The target is a DUF4139 domain-containing protein from Chloroflexota.

Target sequence: MGDKRRIHYGYKIEIENLRDTPQTIFVRDHIPVPRDEQIKVKLEASEPKPSEQSNLNQLEWKMTINANSKQTIKYEFSVEHPRVMDVVGLP

Starting nanobody binder, numbered sequentially along its chain: QVQLVESGGALVQPGGSLRLSCAASGFTISKYVLRWYRQAPGKEREWVAGMYRILDFTSYEDSVKGRFTISRDDARNTVYLQMNSLKPEDTAVYYCNVEDYDDYWGQGTQVTVSS

Predicted complex (target, then binder):
């Protein structure tokens, strides 16, 4: 990339239902909100896909987890910015 | 230099299957995000499937989930798209994409699903 830099970040969230019945929960996380129009933040992929992504890049997964079971969320986002720009607030 | 060459596109009847290949040279595919896109006539290019490297997972566009599978063969430096239960709306030129700070594209392979 000549004048731009693109970096990927990956996150894993593990959830375990310790109860003997299925449980419905909401899992929330967030990705950066760009503060300049030249900065682009994109949710590249999520498995499972979030139930909602807000304008402030809040991510929400509504999940039903079987009794005594685990679920894993994996997601990846990217940040693209001009190479000459110093960007703060990244992980 | 990076080179991507797609192959395997064909005319197939609805319900049929195809396996697309994307042979890569000039880099090792195992290190990068690998994706398939498609473009139907008169439409914008759309993402179909991806293989993401940081946490080793795959993701699919909703309309192909359960029917298409992205995979790779590191020994052949090749990424694949297995397409099952094909539908007329899957008709498109399919493109392989690799991201290494920049996006690299193949020239595409035509898939036509018609009775």
């Amino acid at each position: 990339m000549g004048d731009k830099r693109r970096i990927h970040y990956g996150y894993k969230i593990e959830i375990e239902n310790l109860r003997d019945t299925p449980q419905t929960i909401f899992v929330r996380d967030h990705i950066p909100v760009p503060r300049d129009e030249q900065i682009k933040v994109k949710l590249e992929a999520s498995e499972p896909k979030p139930s909602e992504q807000s304008n402030l890049n809040q991510l929400e997964w509504k999940m039903t987890i079987n009794a005594n079971s685990k679920q894993t969320i994996k997601y990846e986002f990217s940040v693209e910015h001009p190479r000459v720009m110093d960007v703060v607030g990244l992980p | 230099q990076v080179q991507l060459v797609e192959s395997g596109g064909a005319l197939v009847q609805p319900g049929g299957s195809l396996r697309l290949s994307c042979a890569a040279s000039g880099f090792t595919i195992s290190k990068y995000v690998l994706r398939w896109y498609r473009q139907a006539p008169g439409k914008e290019r759309e993402w179909v499937a991806g293989m993401y490297r940081i946490l080793d997972f795959t993701s699919y566009e909703d309309s192909v989930k359960g029917r298409f599978t992205i995979s790779r063969d590191d020994a052949r430096n090749t990424v694949y798209l297995q397409m099952n239960s094909l539908k007329p709306e899957d008709t498109a030129v399919y493109y392989c994409n690799v991201e290494d700070y920049d996006d690299y594209w193949g020239q595409g392979t035509q898939v036509t699903v018609s009775s």

All structures here are computed models of target and binder, and the binding outcomes are predictions drawn from them, not measurements.

Trial 1 takes the starting design as the reference and puts glycine in place of the binder's Arg35 (CDR1), histidine in place of Tyr52 (CDR2) and proline in place of Asp102 (CDR3). In short, predicted binding is far worse. In the reference, Arg35 forms a salt bridge with target Glu44, Tyr52 rests against target Ala45 and Glu76, and Asp102 grazes target Met1. The variant cannot be placed reliably, and the loss cannot be assigned to one edit.

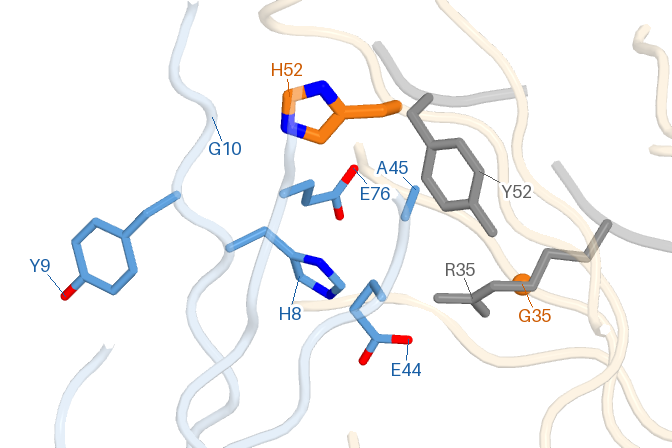
Histidine in place of Tyr52 and glycine in place of Arg35 near target Glu44, Ala45 and Glu76, with old side chains gray, new ones orange and target residues blue. These views use one predicted model apiece and draw its polar contacts as dashes; the text follows the consensus of the predictions, so the two can differ.

For trial 2, histidine in place of Ser59 in CDR2, the predicted verdict is strongly unfavorable. The serine lies against target Glu47 and hydrogen-bonds to it. A bulky ring may not fit where the small hydroxyl does, though the model is too uncertain to show this.

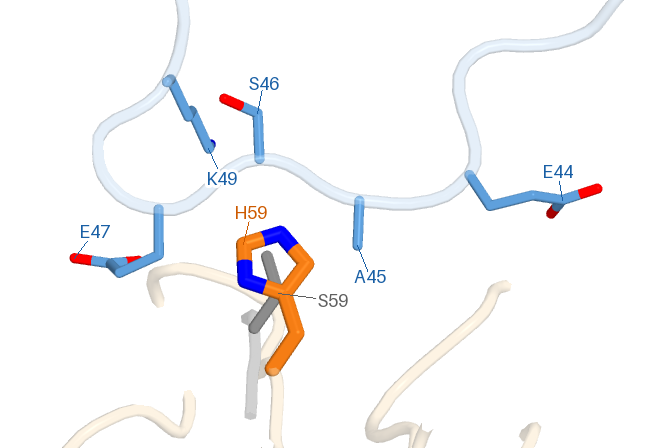
Histidine in place of Ser59, with target Ser46, Glu47 and Lys49.

With arginine in place of Glu99 in CDR3, the trial 3 binder is expected to hold the target far more loosely than the reference does. Glu99 forms a salt bridge with target Arg6 and a hydrogen bond with target His8. No dependable complex emerges, plausibly because the edit sets one positive charge against another.

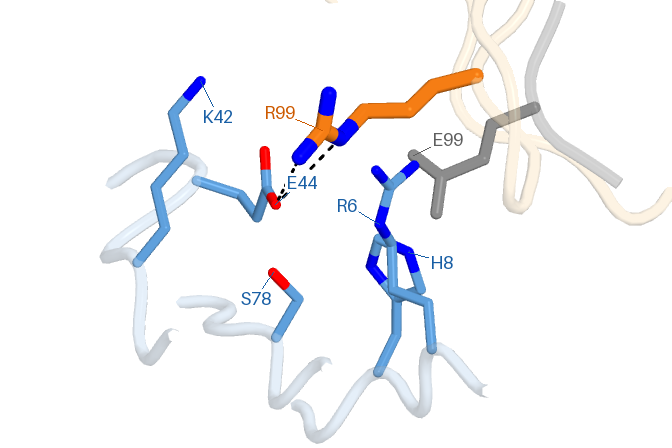
Arginine in place of Glu99, with target Arg6, His8 and Glu44.

Trial 4 combines glutamine in place of Arg35, leucine in place of Phe57 and proline in place of Asp103, and is predicted to weaken binding greatly. The edits remove the charges that pair with target Glu44 and Arg6, along with a CDR2 ring that covers target Ala45, Glu47 and Lys74 through Glu76. The variant's placement is uncertain, and any of these losses could contribute.

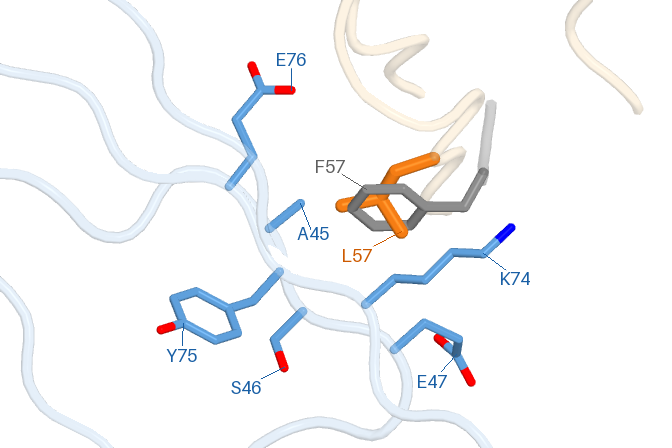
Leucine in place of Phe57, with target Ala45, Glu47, Lys74, Tyr75 and Glu76.

Trial 5 evaluates tyrosine in place of Leu55 in CDR2, and the result is a tighter predicted binder than the reference. Both residues lie against target Gly10, Tyr11, Lys12 and Lys74 and make a backbone hydrogen bond to Lys74. The unchanged contacts do not explain the gain, although a flat ring may better cover the surface beside the glycine. This variant becomes the reference.

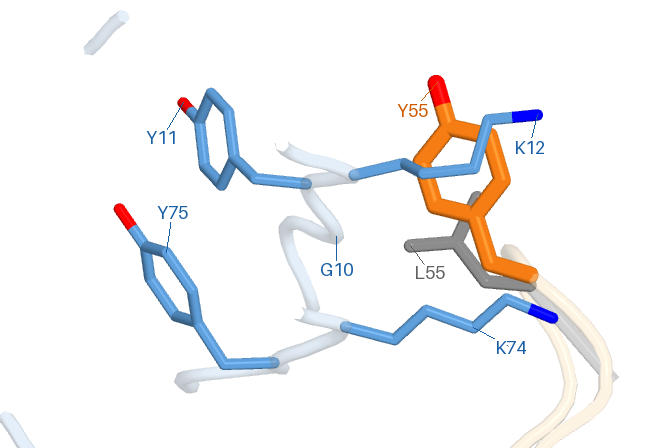
Tyrosine in place of Leu55, with target Gly10, Tyr11, Lys12 and Lys74.

In trial 6, with glutamine in place of Glu99, predicted affinity sinks far below the reference. Glutamine still touches target Arg6 and replaces an unfavorable like-charge approach to target Glu44 with a hydrogen bond, but it loses the Arg6 salt bridge and the hydrogen bond to target His8. Together with the arginine result, this suggests that the negative charge is worth more than its repulsion costs.

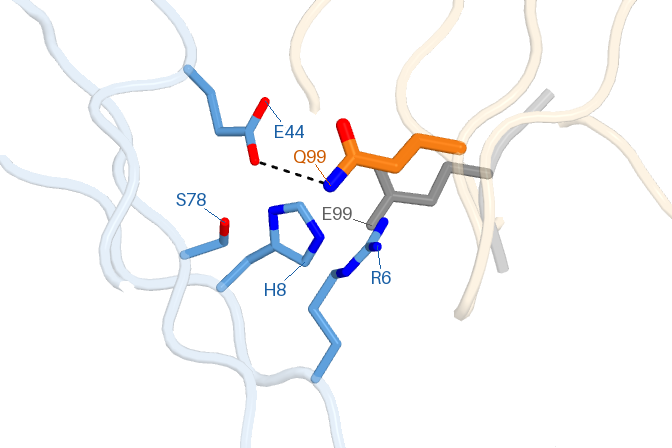
Glutamine in place of Glu99, with target Arg6, His8 and Glu44.

The prediction for trial 7, serine in place of Tyr52, is simply much worse. Serine hardly reaches target Ala45 and Glu76, which the ring covers. Binder Arg53 gains a hydrogen bond to target His8, but binder Tyr55 loses its hold on target Lys74, and binder Ser59 its hydrogen bond to target Glu47. The large ring appears to help seat the whole of CDR2.

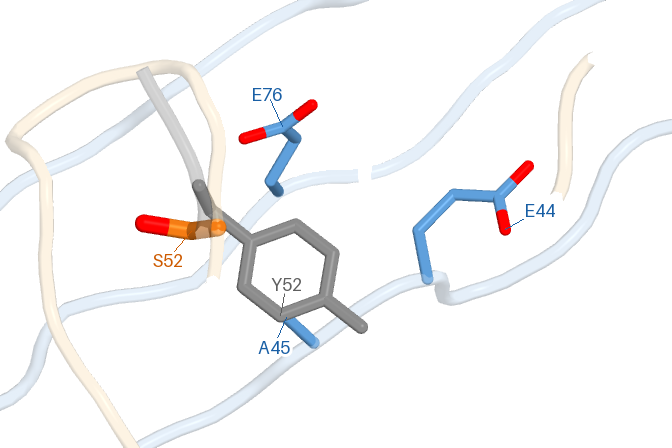
Serine in place of Tyr52, with target Glu44, Ala45 and Glu76.

For aspartate in place of Tyr101 in CDR3, trial 8 returns a neutral predicted verdict. The tyrosine only brushes target Met1 and Arg6, whereas aspartate hydrogen-bonds to the Arg6 backbone and forms a salt bridge with target Arg83. These bonds may only repay the cost of drawing charged groups out of water. The reference keeps Tyr101.

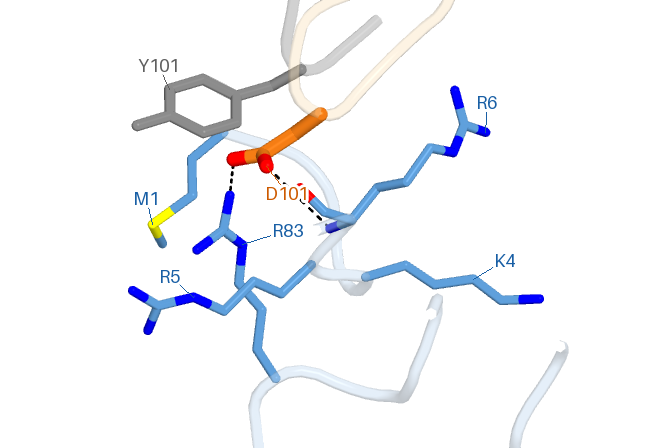
Aspartate in place of Tyr101, with target Met1, Arg6 and Arg83.

After trial 9 puts isoleucine in place of Tyr52, the modeled grip is far looser than that of the reference. No trustworthy binding arrangement is found. As with serine, the ring over target Ala45 and Glu76 is gone, and hydrophobicity alone seems an inadequate substitute.

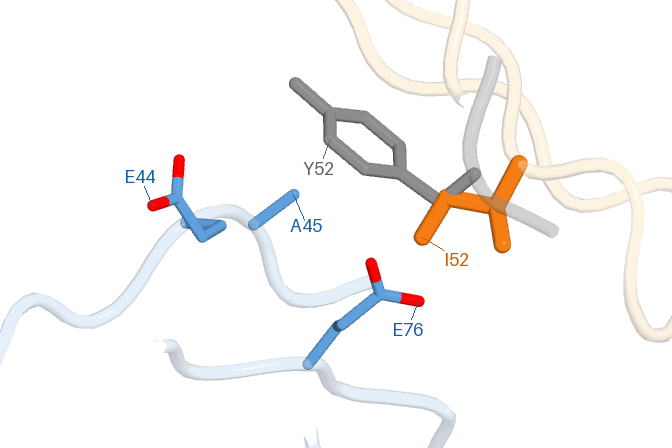
Isoleucine in place of Tyr52, overlaid on the earlier design's pose, with target Glu44, Ala45 and Glu76.

Trial 10 introduces glycine in place of Ser59, lysine in place of Tyr101 and threonine in place of Asp103, and is computed to weaken binding sharply. The edits remove the hydroxyl that bonds to target Glu47 and the charge that pairs with target Arg6, while adding a positive charge near that arginine. Their effects cannot be separated, and the complex is poorly defined.

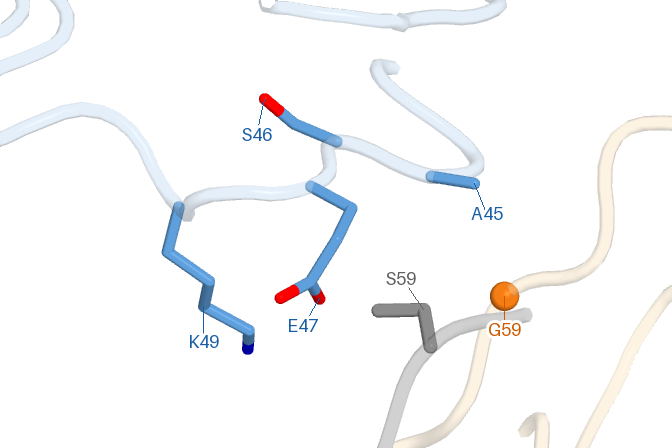
Glycine in place of Ser59, with target Ser46, Glu47 and Lys49.

Trial 11 tests methionine in place of Asp102, giving a looser predicted binder than the reference. In this reference, Asp102 touches target Met1 and hydrogen-bonds to its backbone, while methionine makes no lasting contact. The salt bridge from binder Asp62 to target Lys49 also disappears, so the cost may not be purely local.

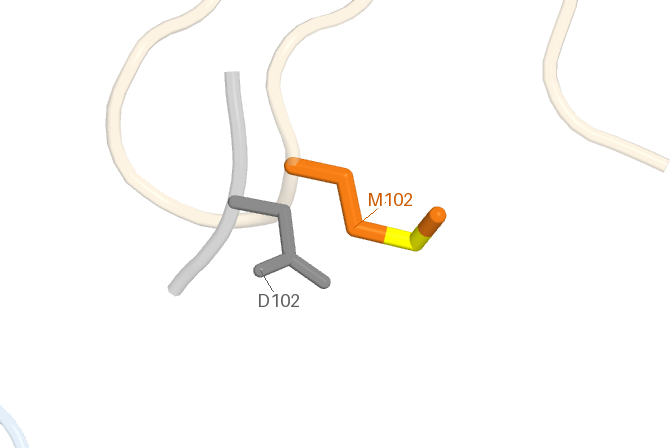
Methionine in place of Asp102, with the old binder overlaid on the new pose and no target residue close enough to draw.

Trial 12 returns to histidine in place of Ser59, now alongside Tyr55, and computed affinity again falls far below the reference. The serine's hydrogen bond to target Glu47 is given up and the pose is unresolved, consistent with a site that suits a small polar group.

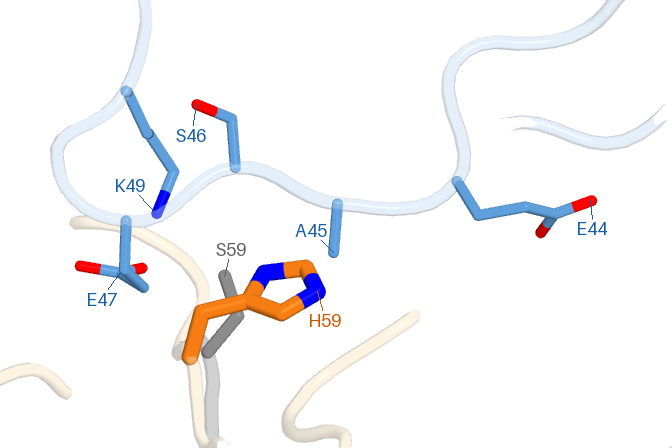
Histidine in place of Ser59, overlaid on the earlier design's pose, with target Ser46, Glu47 and Lys49.

Trial 13, histidine in place of Thr58 in CDR2, can be summed up as far worse in prediction. Thr58 only skims target Glu47, so its contacts do not explain why the variant lacks a credible placement.

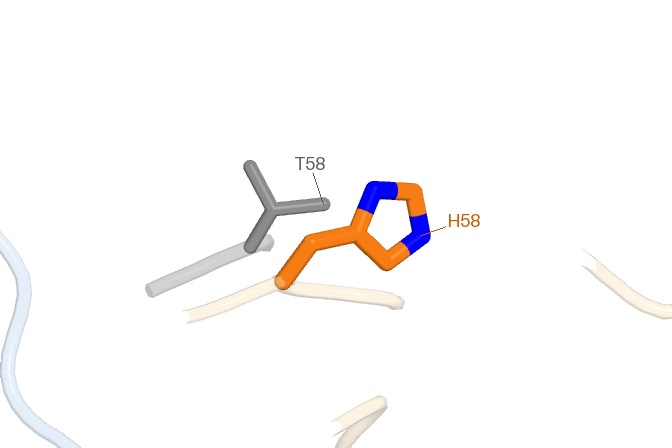
Histidine in place of Thr58, with no target residue near enough to show.

For glutamine in place of Asp56 in CDR2, the computed verdict of trial 14 is unfavorable. Both side chains make only marginal contact with target Lys74, and binder Tyr101 gains contact with target Arg6. The contacts offer no clear cause, though a longer-range attraction to the lysine may be lost.

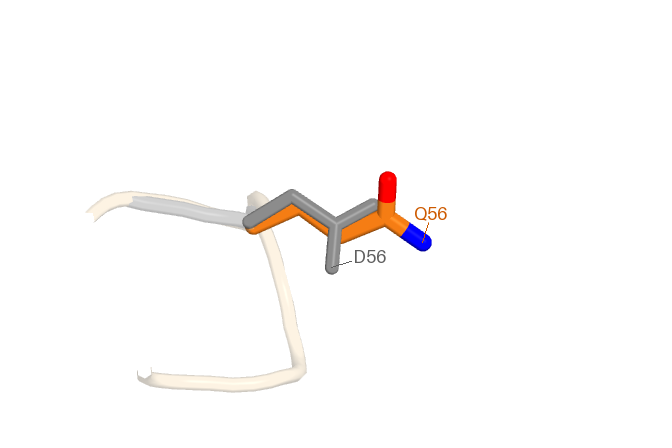
Glutamine in place of Asp56, with no target residue within drawing range.

With lysine in place of Thr58, the trial 15 binder is predicted to hold on far more weakly than the reference. The model gives no reliable complex, despite a charge complementary to nearby target Glu47. Threonine, whose branched side chain suits extended backbones, may help position its binder neighbors Phe57 and Ser59.

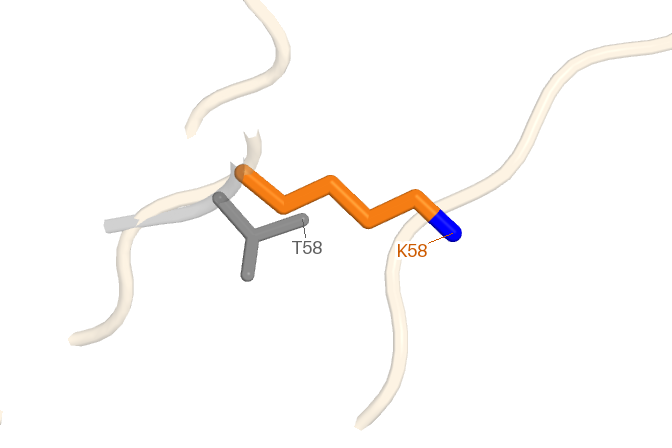
Lysine in place of Thr58, with no target residue close enough to appear.

Trial 16 combines histidine in place of Tyr55, aspartate in place of Tyr101 and valine in place of Asp102, and is predicted to strengthen binding. His55 keeps the tyrosine's contacts and adds a hydrogen bond to the backbone of target Gly10. Asp101 again engages target Arg6 and Arg83, while Val102 gives up the contact with target Met1. Since Asp101 alone is neutral and methionine at 102 unfavorable, His55 is a plausible contributor, but it is not tested alone. All three edits pass into the new reference.

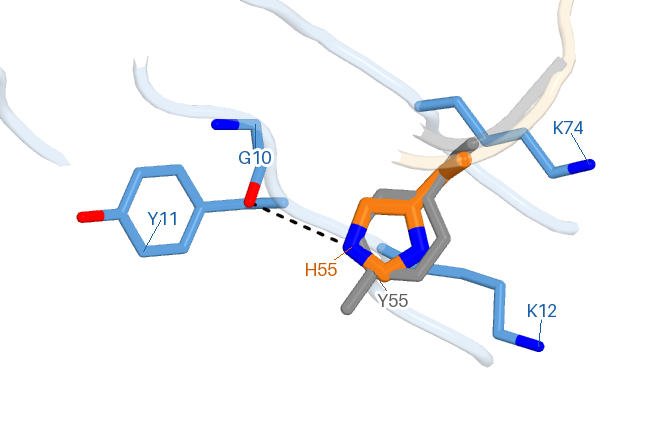
Histidine in place of Tyr55, with target Gly10, Tyr11, Lys12 and Lys74.

Trial 17 evaluates leucine in place of Lys31, leucine in place of His55 and isoleucine in place of Thr58, yielding a far looser predicted binder. Position 31 in CDR1 has no persistent target contact either way, and position 58 still only grazes target Glu47. Leu55 keeps the packing but loses the hydrogen bond to target Gly10. The result fits both a preference for a ring at 55 and a sensitivity at 58, without distinguishing them.

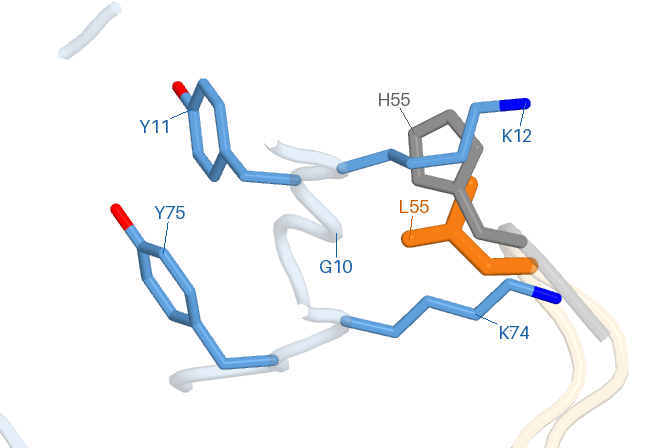
Leucine in place of His55, with target Gly10, Tyr11, Lys12 and Lys74.

In trial 18, with valine in place of Ile54, serine in place of Asp101 and tyrosine in place of Asp103, expected affinity drops far below the reference. Ile54 in CDR2 spans target His8, Tyr9, Gly10 and Glu76, whereas the shorter valine reaches only Gly10. Ser101 loses the bonds to target Arg6 and Arg83, and Tyr103 leans on Arg6 without a salt bridge. Packing and charge pairing decline together, so neither can be singled out.

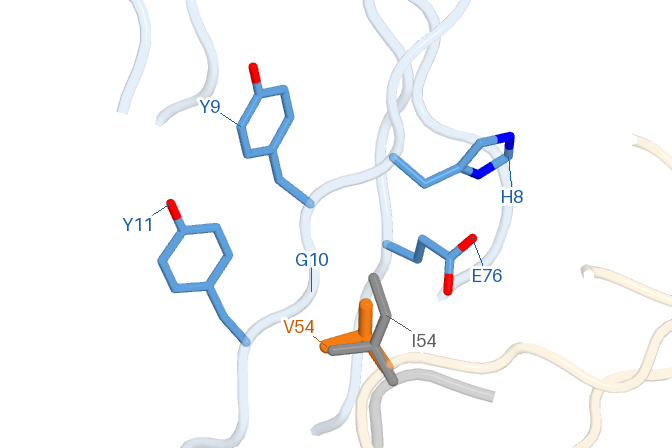
Valine in place of Ile54, with target His8, Tyr9, Gly10 and Glu76.

For trial 19, asparagine in place of Val33 in CDR1, the prediction is, in a word, better. Valine scarcely meets target His8 and Glu76, while the asparagine amide hydrogen-bonds to Glu76. Binder Ser59 and Glu99 lose some packing but keep their polar bonds. Giving the target's carboxylate a hydrogen-bond donor probably outweighs that loss, and the edit is retained.

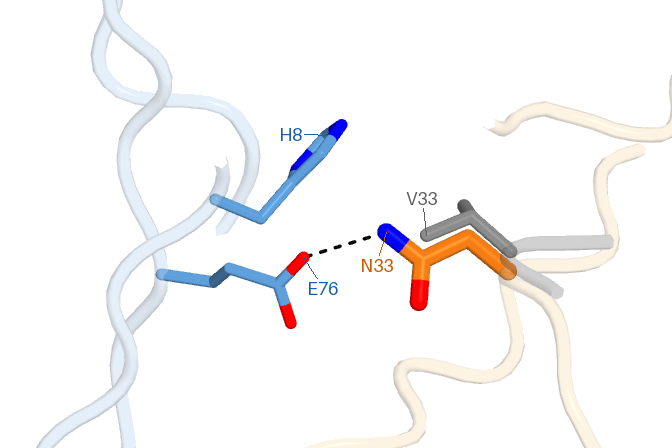
Asparagine in place of Val33, with target His8 and Glu76.

The best design overall carries Asn33, His55, Asp101 and Val102. It has a confidently modeled interface and is predicted to bind far better than the starting design.

Final sequence: QVQLVESGGALVQPGGSLRLSCAASGFTISKYNLRWYRQAPGKEREWVAGMYRIHDFTSYEDSVKGRFTISRDDARNTVYLQMNSLKPEDTAVYYCNVEDDVDYWGQGTQVTVSS

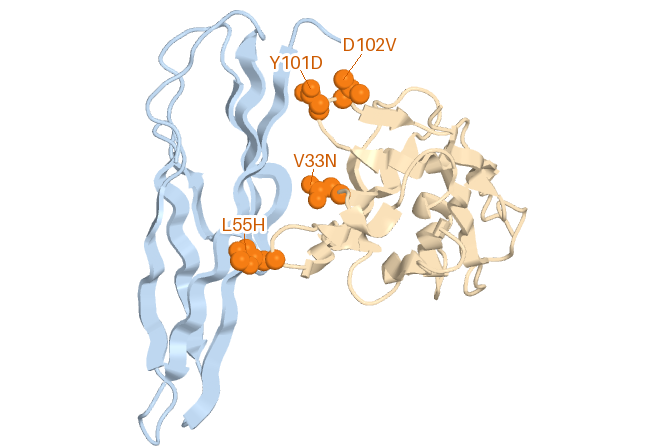
The whole final complex, with the target pale blue, the binder pale orange and side chains that differ from the start as orange spheres.

Against this target, the predictions favor a binder that covers the exposed strands with large CDR2 side chains and matches the charges around them. Tyr52 supplies a ring over target Ala45 and Glu76, and position 55 favors a ring beside target Gly10, with histidine also bonding to the backbone there. Ile54 and Phe57 complete the packing, although they are changed only in combination with other edits. Among the polar contacts, the predictions favor a donor such as Asn33 for target Glu76 and a small hydroxyl at Ser59 for target Glu47.

Target Arg6 calls for negative charge, most clearly at binder Glu99, with Asp103 also pairing to it. Asp101 reaches target Arg83 but brings no predicted gain alone. The best design also keeps salt bridges from binder Arg35 to target Glu44, and from the framework residues Asp62 and Lys65 to target Lys49 and Glu47, respectively.

The predictions disfavor removing the ring at binder position 52, adding bulk at 59, and neutralizing or reversing the charge at 99. They also favor leaving the binder's Asp56 and Thr58 in place, even though both make little direct contact with the target.